# Tuning a minibinder for a helix-turn-helix protein

The target is a helix-turn-helix domain protein from Actinomycetes.

Target sequence: MPPILITEDMAAYRAGRPGSTIRRWAAEGRIGRYGAGRGRVRYRLDEIPGCVRDAHTGVILSHGDPPPLPGRPQTGSSAAVPRAA

Starting binder: HDPDEGLSEEQLARRIRRLLRRVARQVRGSRRLRRIMRRVIRNSHKLPNKRAMRIFLLLLRRARRERDPEEIEQILQEALAMIVIVEEFWAAQ

Here is the predicted structure of the unmutated complex.
Amino acid sequence: MPPILITEDMAAYRAGRPGSTIRRWAAEGRIGRYGAGRGRVRYRLDEIPGCVRDAHTGVILSHGDPPPLPGRPQTGSSAAVPRAA
Amino acid sequence: HDPDEGLSEEQLARRIRRLLRRVARQVRGSRRLRRIMRRVIRNSHKLPNKRAMRIFLLLLRRARRERDPEEIEQILQEALAMIVIVEEFWAAQ
Repeated sequence: MPPILITEDMAAYRAGRPGSTIRRWAAEGRIGRYGAGRGRVRYRLDEIPGCVRDAHTGVILSHGDPPPLPGRPQTGSSAAVPRAA
Repeated sequence: HDPDEGLSEEQLARRIRRLLRRVARQVRGSRRLRRIMRRVIRNSHKLPNKRAMRIFLLLLRRARRERDPEEIEQILQEALAMIVIVEEFWAAQ
């Protein structure tokens, strides 16, 4: 099945994080950036972690882990892991 | 800069309904786009909060301004993807 592509606003909504975090994840290589025809940036839905929100208040209760840096996950290697937003 | 910021949920819902009608009219000459649009309309009541509604409105405004059928289709598929995202929210409740 082809991947579902979403806008930055949609990715930010799904993750419960600001759009700047989505852009940072892409810049770090954690998620892909895709063009959609007219040069607009899109992201794969399946690469964006979801969040848990309170059904009554809408407050974000928890975030999923940031997507991993490119390559195999590293447990304390020399490569610095950027702070999650 | 969001023109819908500050609107109530009721005001947002009315704007969504208005734009859905306008986009539905715009695509009535295409069987493929009508089918996608029907799915968009059927699911448009599922938006749980003002942030989701504003994202959806932005997509509908883009579709209304677009003339290329392939671009309109892409925007409507993004609207359906927004429904997928909000359905995960409801399923987690």

Every structure and every effect on binding described here is a computational prediction, not a measurement.

## 1. E71D+V86L

Problem: On binder helix 4, E71 has no steady target contact and V86 grazes target Y13. Should E71D+V86L go into affinity maturation?

Solution: No; it is predicted to undermine binding severely, and the starting design remains the incumbent. No reliable bound structure emerges. Leucine may crowd target Y13, though either mutation could be responsible.

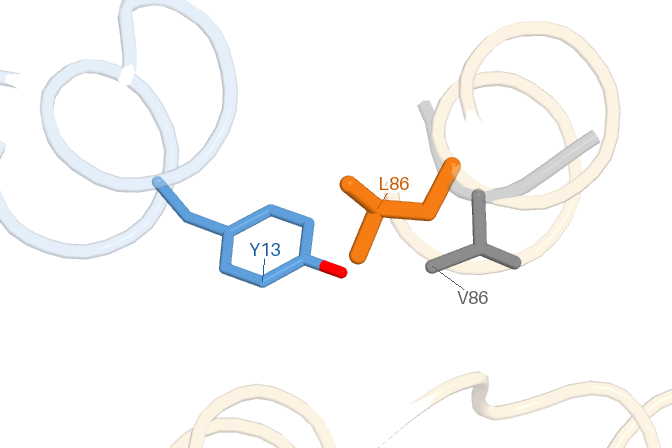
V86L beside target Y13, overlaid on the earlier pose, with the old side chain gray, the new one orange and target residues blue. In every panel, a dashed line is a polar contact in that particular model; only those that persist from model to model count as bonds in the text.

## 2. V86S+Q93F

Problem: Binder V86 brushes target Y13, and the binder's terminal Q93 rests against target A55. Does V86S+Q93F help or hurt?

Solution: It hurts predicted binding badly. The binder cannot be placed with confidence, so there are no new contacts to explain why.

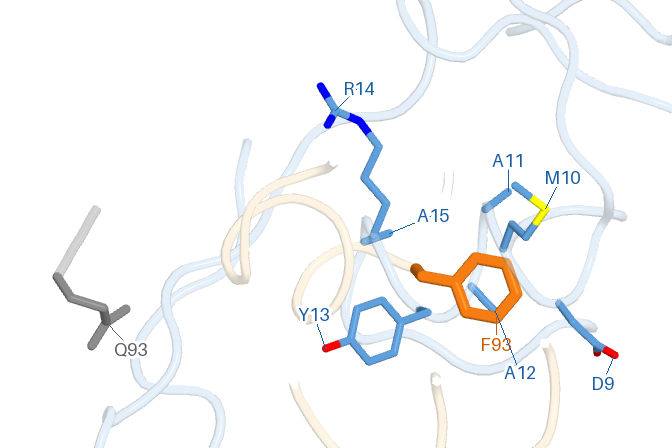
Q93F overlaid on the earlier pose, with target residues D9 through A15.

## 3. N49G+F89A

Problem: Binder loop residue N49 hydrogen-bonds to target Y13, while F89 on helix 4 lies against target R53 and A55. Would N49G+F89A make the binder better?

Solution: Probably, yes; predicted binding improves, and this becomes the incumbent. G49 has no steady contact, but A89 touches target R53 and forms a backbone-to-backbone hydrogen bond with it. Binder W90 now hydrogen-bonds to target Y13 and meets target R53 and T57. The smaller alanine may let the backbones approach, although neither mutation is tested alone.

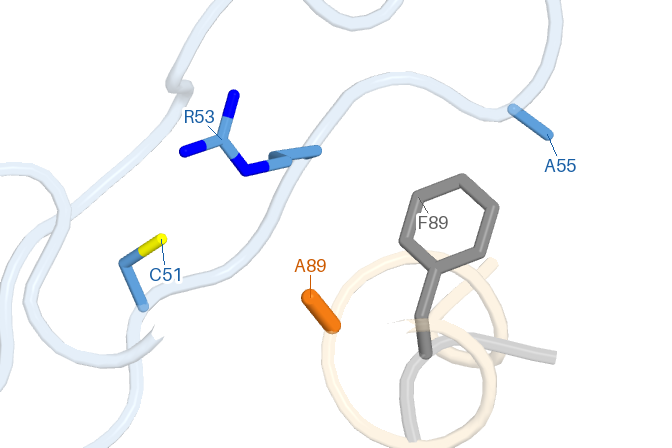
F89A with target C51, R53 and A55.

## 4. L59M+E71M

Problem: L59 on binder helix 3 just reaches target M10, and binder E71 has no steady partner. Should L59M+E71M be carried forward?

Solution: No; it is expected to weaken binding. M59 sits more fully against target M10 and M71 stays unengaged, so the contacts do not explain the decline.

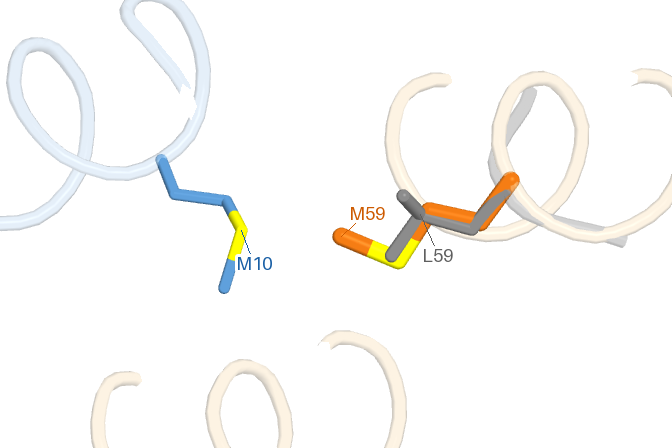
L59M beside target M10.

## 5. R62L+M82A

Problem: R62 on binder helix 3 sits near another positive charge, target R42. M82 on helix 4 presses against target M10 and Y13. Does R62L+M82A help or hurt?

Solution: It hurts greatly in the prediction, which finds no dependable pose. Relieving charge repulsion ought to be useful, so the likelier cause is that alanine cannot fill methionine's hydrophobic space.

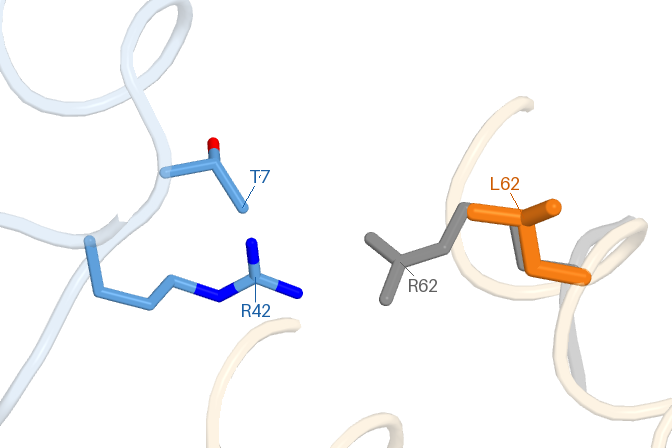
R62L overlaid on the earlier pose, with target T7 and R42.

## 6. I55L+A81G

Problem: I55 on binder helix 3 contacts target D9 and Y13, and A81 on helix 4 skims target I4, I6 and M10. Would I55L+A81G improve the binder?

Solution: Probably not; predicted binding looks far worse. L55 keeps the same partners, and G81 grazes target I4, M10 and L45. However, binder A89 loses both its hydrogen bond and its packing with target R53, and binder W90 loses its bond to target Y13. Glycine may loosen helix 4, or leucine's different branching may shift the fit.

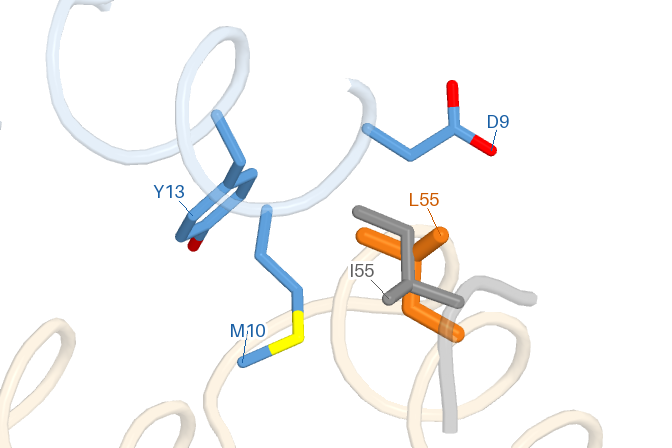
I55L with target D9, M10 and Y13.

## 7. L59W+E71W

Problem: Binder L59 lightly touches target M10, while binder E71 makes no lasting contact. Should L59W+E71W go into affinity maturation?

Solution: No; predicted binding falls sharply, and the binder's placement becomes uncertain. Tryptophan may be too bulky beside target M10, but the two mutations cannot be separated.

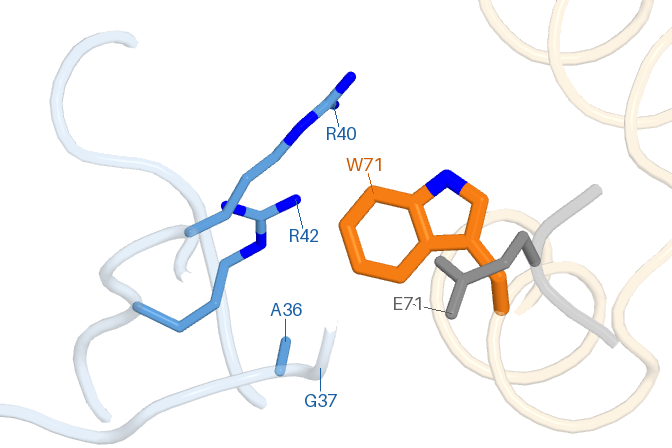
E71W with target A36, G37, R40 and R42.

## 8. R51Q+E78K

Problem: R51 on binder helix 3 leans on target Y13. E78 on helix 4 touches target M10 and forms a salt bridge with target R42. Does R51Q+E78K help or hurt?

Solution: It hurts modelled binding severely, leaving no trustworthy pose. Lysine plausibly turns attraction to target R42 into repulsion, and glutamine may also cover target Y13 less well.

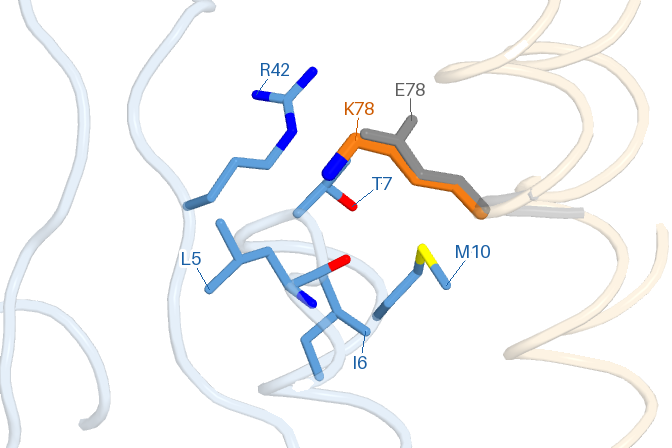
E78K overlaid on the earlier pose, with target L5, I6, T7, M10 and R42.

## 9. L59M+E71Q

Problem: Binder L59 grazes target M10, and binder E71 lacks a regular partner. Would L59M+E71Q make the binder better?

Solution: Probably not; computed binding looks worse. As in trial 4, M59 settles against target M10 while binder position 71 makes no steady contact. Both trials add this methionine and remove the glutamate, so either change could carry the cost.

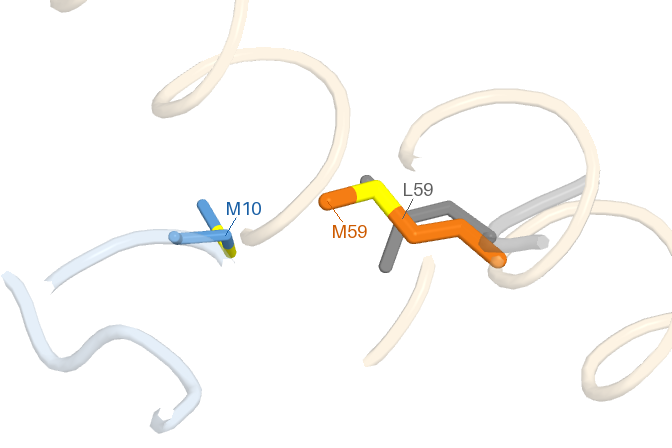
L59M next to target M10.

## 10. E71Y+M82Q

Problem: Binder E71 is unengaged, whereas binder M82 lies across target M10 and Y13. Should E71Y+M82Q be carried forward?

Solution: No; it is predicted to undermine binding greatly. The binder adopts a different pose, with Y71 against target M1 and Q82 just brushing target R14. Together with trial 5, this suggests that position 82 needs a sizeable hydrophobic side chain, though tyrosine may contribute to the shift.

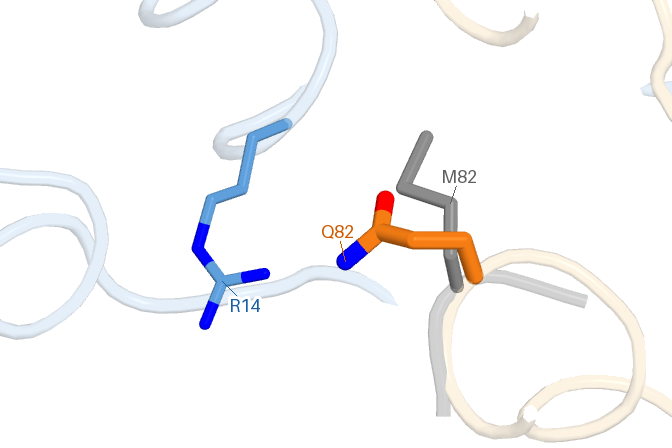
M82Q near target R14, with the earlier binder overlaid on the variant's pose.

## 11. A52I+A89Y

Problem: A52 on binder helix 3 sits against target Y13, and binder A89 holds target R53 through packing and a backbone hydrogen bond. Does A52I+A89Y help or hurt?

Solution: It hurts predicted binding badly, and no convincing complex forms. One or both sites probably lack room for a large side chain, which fits the gain when F89 was trimmed in trial 3.

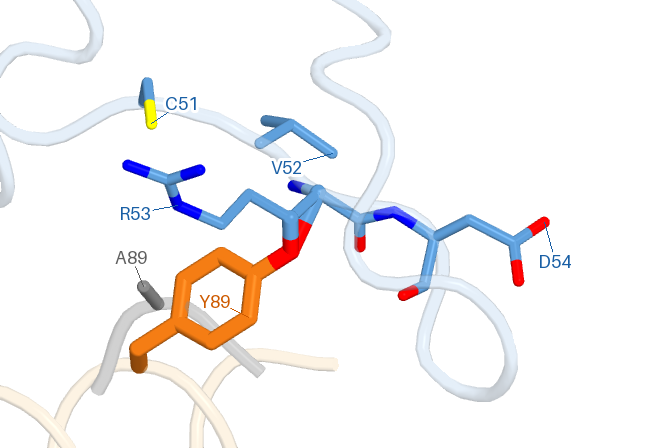
A89Y with target C51, V52, R53 and D54.

## 12. L58R+V84Q

Problem: L58 on binder helix 3 only brushes target D9, and V84 on helix 4 has no steady contact. Would L58R+V84Q improve the binder?

Solution: Probably, yes; it is predicted to bind better and becomes the incumbent. R58 forms a salt bridge with target D9, Q84 grazes target I4 and L45, and binder L59 now rests against target M10. Giving the aspartate a positive partner is the likeliest benefit, though V84Q may share the credit.

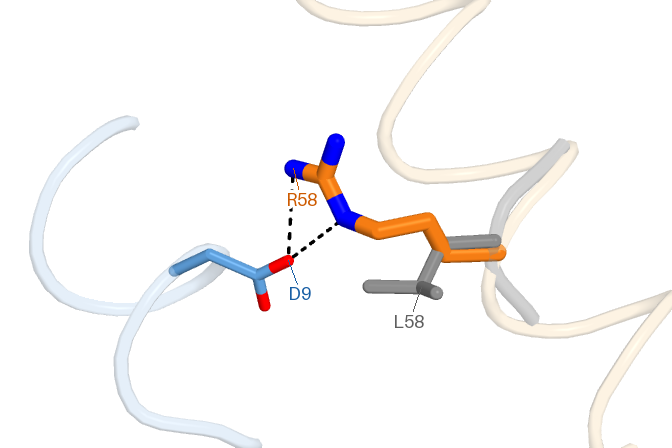
L58R beside target D9.

## 13. I85K+A91L

Problem: On binder helix 4, I85 nestles among target I6, M10, Y13, R14 and L45, while A91 makes no steady contact. Should I85K+A91L go into affinity maturation?

Solution: No; expected binding drops steeply, with no reliable pose. Lysine would push a positive charge into a largely hydrophobic pocket beside target R14, making it the more likely cause.

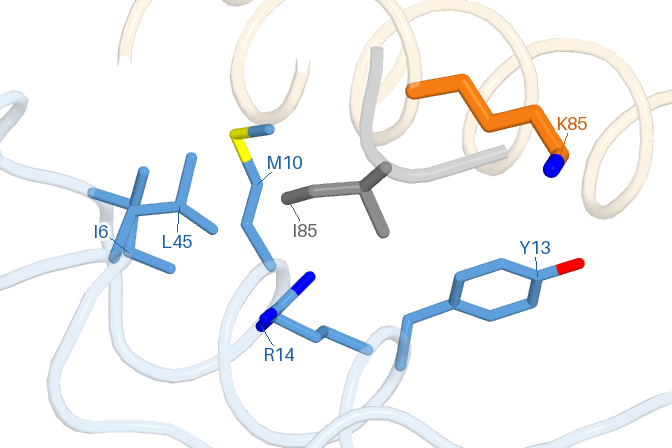
I85K with target I6, M10, Y13, R14 and L45.

## 14. R58N+V86M

Problem: Binder R58 pairs with the opposite charge of target D9, and binder V86 now sits against target Y13. Does R58N+V86M help or hurt?

Solution: It hurts predicted binding. M86 still contacts target Y13, but the shorter, neutral N58 hardly reaches target D9. The missing salt bridge probably matters, although methionine could also fit less well.

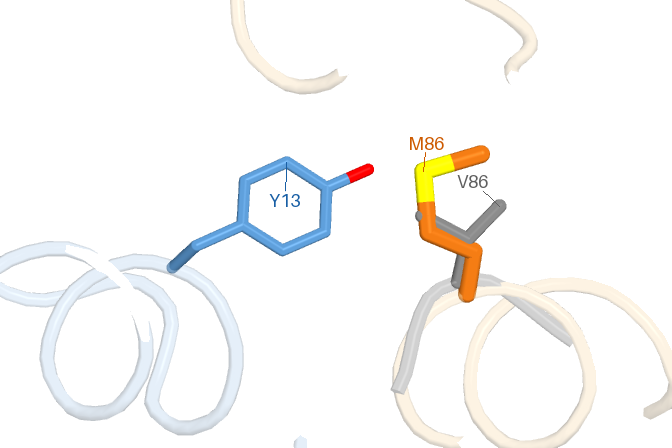
V86M beside target Y13.

## 15. R51F+W90A

Problem: Binder R51 touches target Y13 and lies near the like-charged target R53. Binder W90 hydrogen-bonds to target Y13 and contacts target R53, A55, T57 and G58. Would R51F+W90A make the binder better?

Solution: Probably, yes; modelled binding improves, making this the incumbent. F51 lies against target Y13, and A90 keeps only target A55. Binder P48 gains contact with target H56 and G58, and binder I55 with target M10. Phenylalanine may remove repulsion while preserving packing, and alanine may let the target's loop settle against the binder. Their separate contributions are unknown.

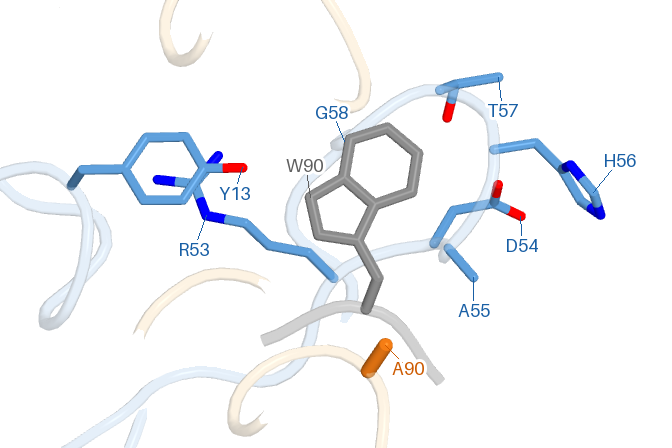
W90A with target Y13 and R53 through G58.

## 16. R58K+E78I

Problem: Binder R58 forms a salt bridge with target D9. Binder E78 forms another with target R42 and touches target M10. Should R58K+E78I be carried forward?

Solution: No; it is predicted to weaken binding. K58 keeps its bridge and I78 still meets target M10, but the bridge to target R42 disappears, plausibly the main cost. Binder P48 also loses its packing with target H56, as does binder L59 with target M10.

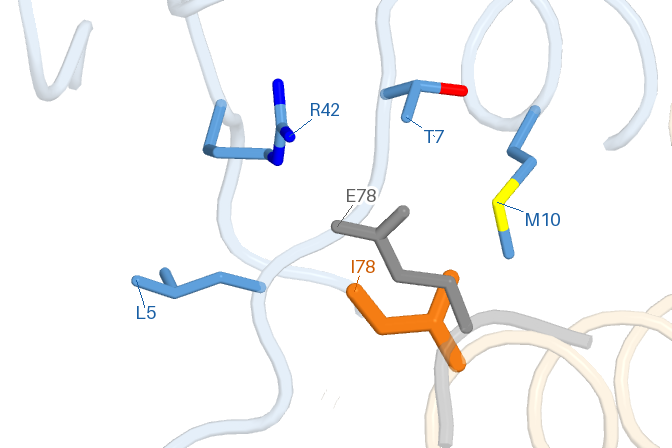
E78I with target L5, T7, M10 and R42.

## What this target wants

The best design comes from trial 15 and carries N49G+R51F+L58R+V84Q+F89A+W90A. It is predicted to bind far better than the start, with a confidently modelled interface.

Final binder: HDPDEGLSEEQLARRIRRLLRRVARQVRGSRRLRRIMRRVIRNSHKLPGKFAMRIFLRLLRRARRERDPEEIEQILQEALAMIQIVEEAAAAQ

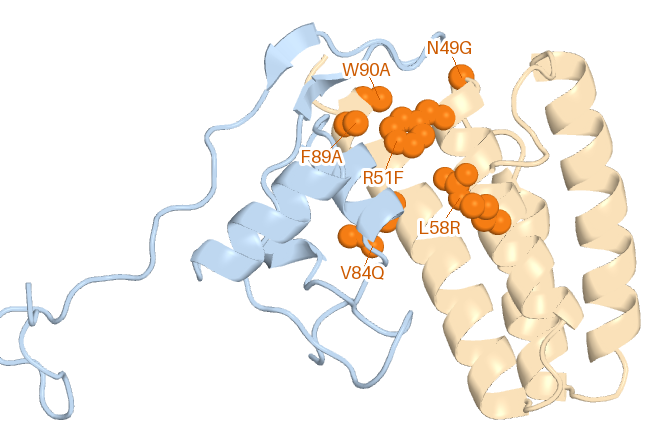
The final complex, with the target pale blue, the binder pale orange and side chains that differ from the start as orange spheres.

The predictions favor hydrophobic coverage of target M10 and Y13 by binder helices 3 and 4. Binder I55, M82 and I85 touch both residues, supported by F51, A52, L59 and V86.

Around that core, they favor complementary charges: binder R58 with target D9, and binder E71, E78 and E88 with target R40, R42 and R14, respectively. Small side chains at binder positions 89 and 90 appear to suit the target stretch from V52 to G58, which binder P48 and A92 also touch and where target R53 offers a backbone hydrogen bond.

Because mutations come in pairs, each warning is an inference. The predictions argue against a charge at binder position 85, a small or polar residue at 82, bulk at 52 or 89, and glycine at 81. They also disfavor losing the salt bridges at 58 and 78, or replacing the binder's I55, L59, E71 or V86, even with similar side chains.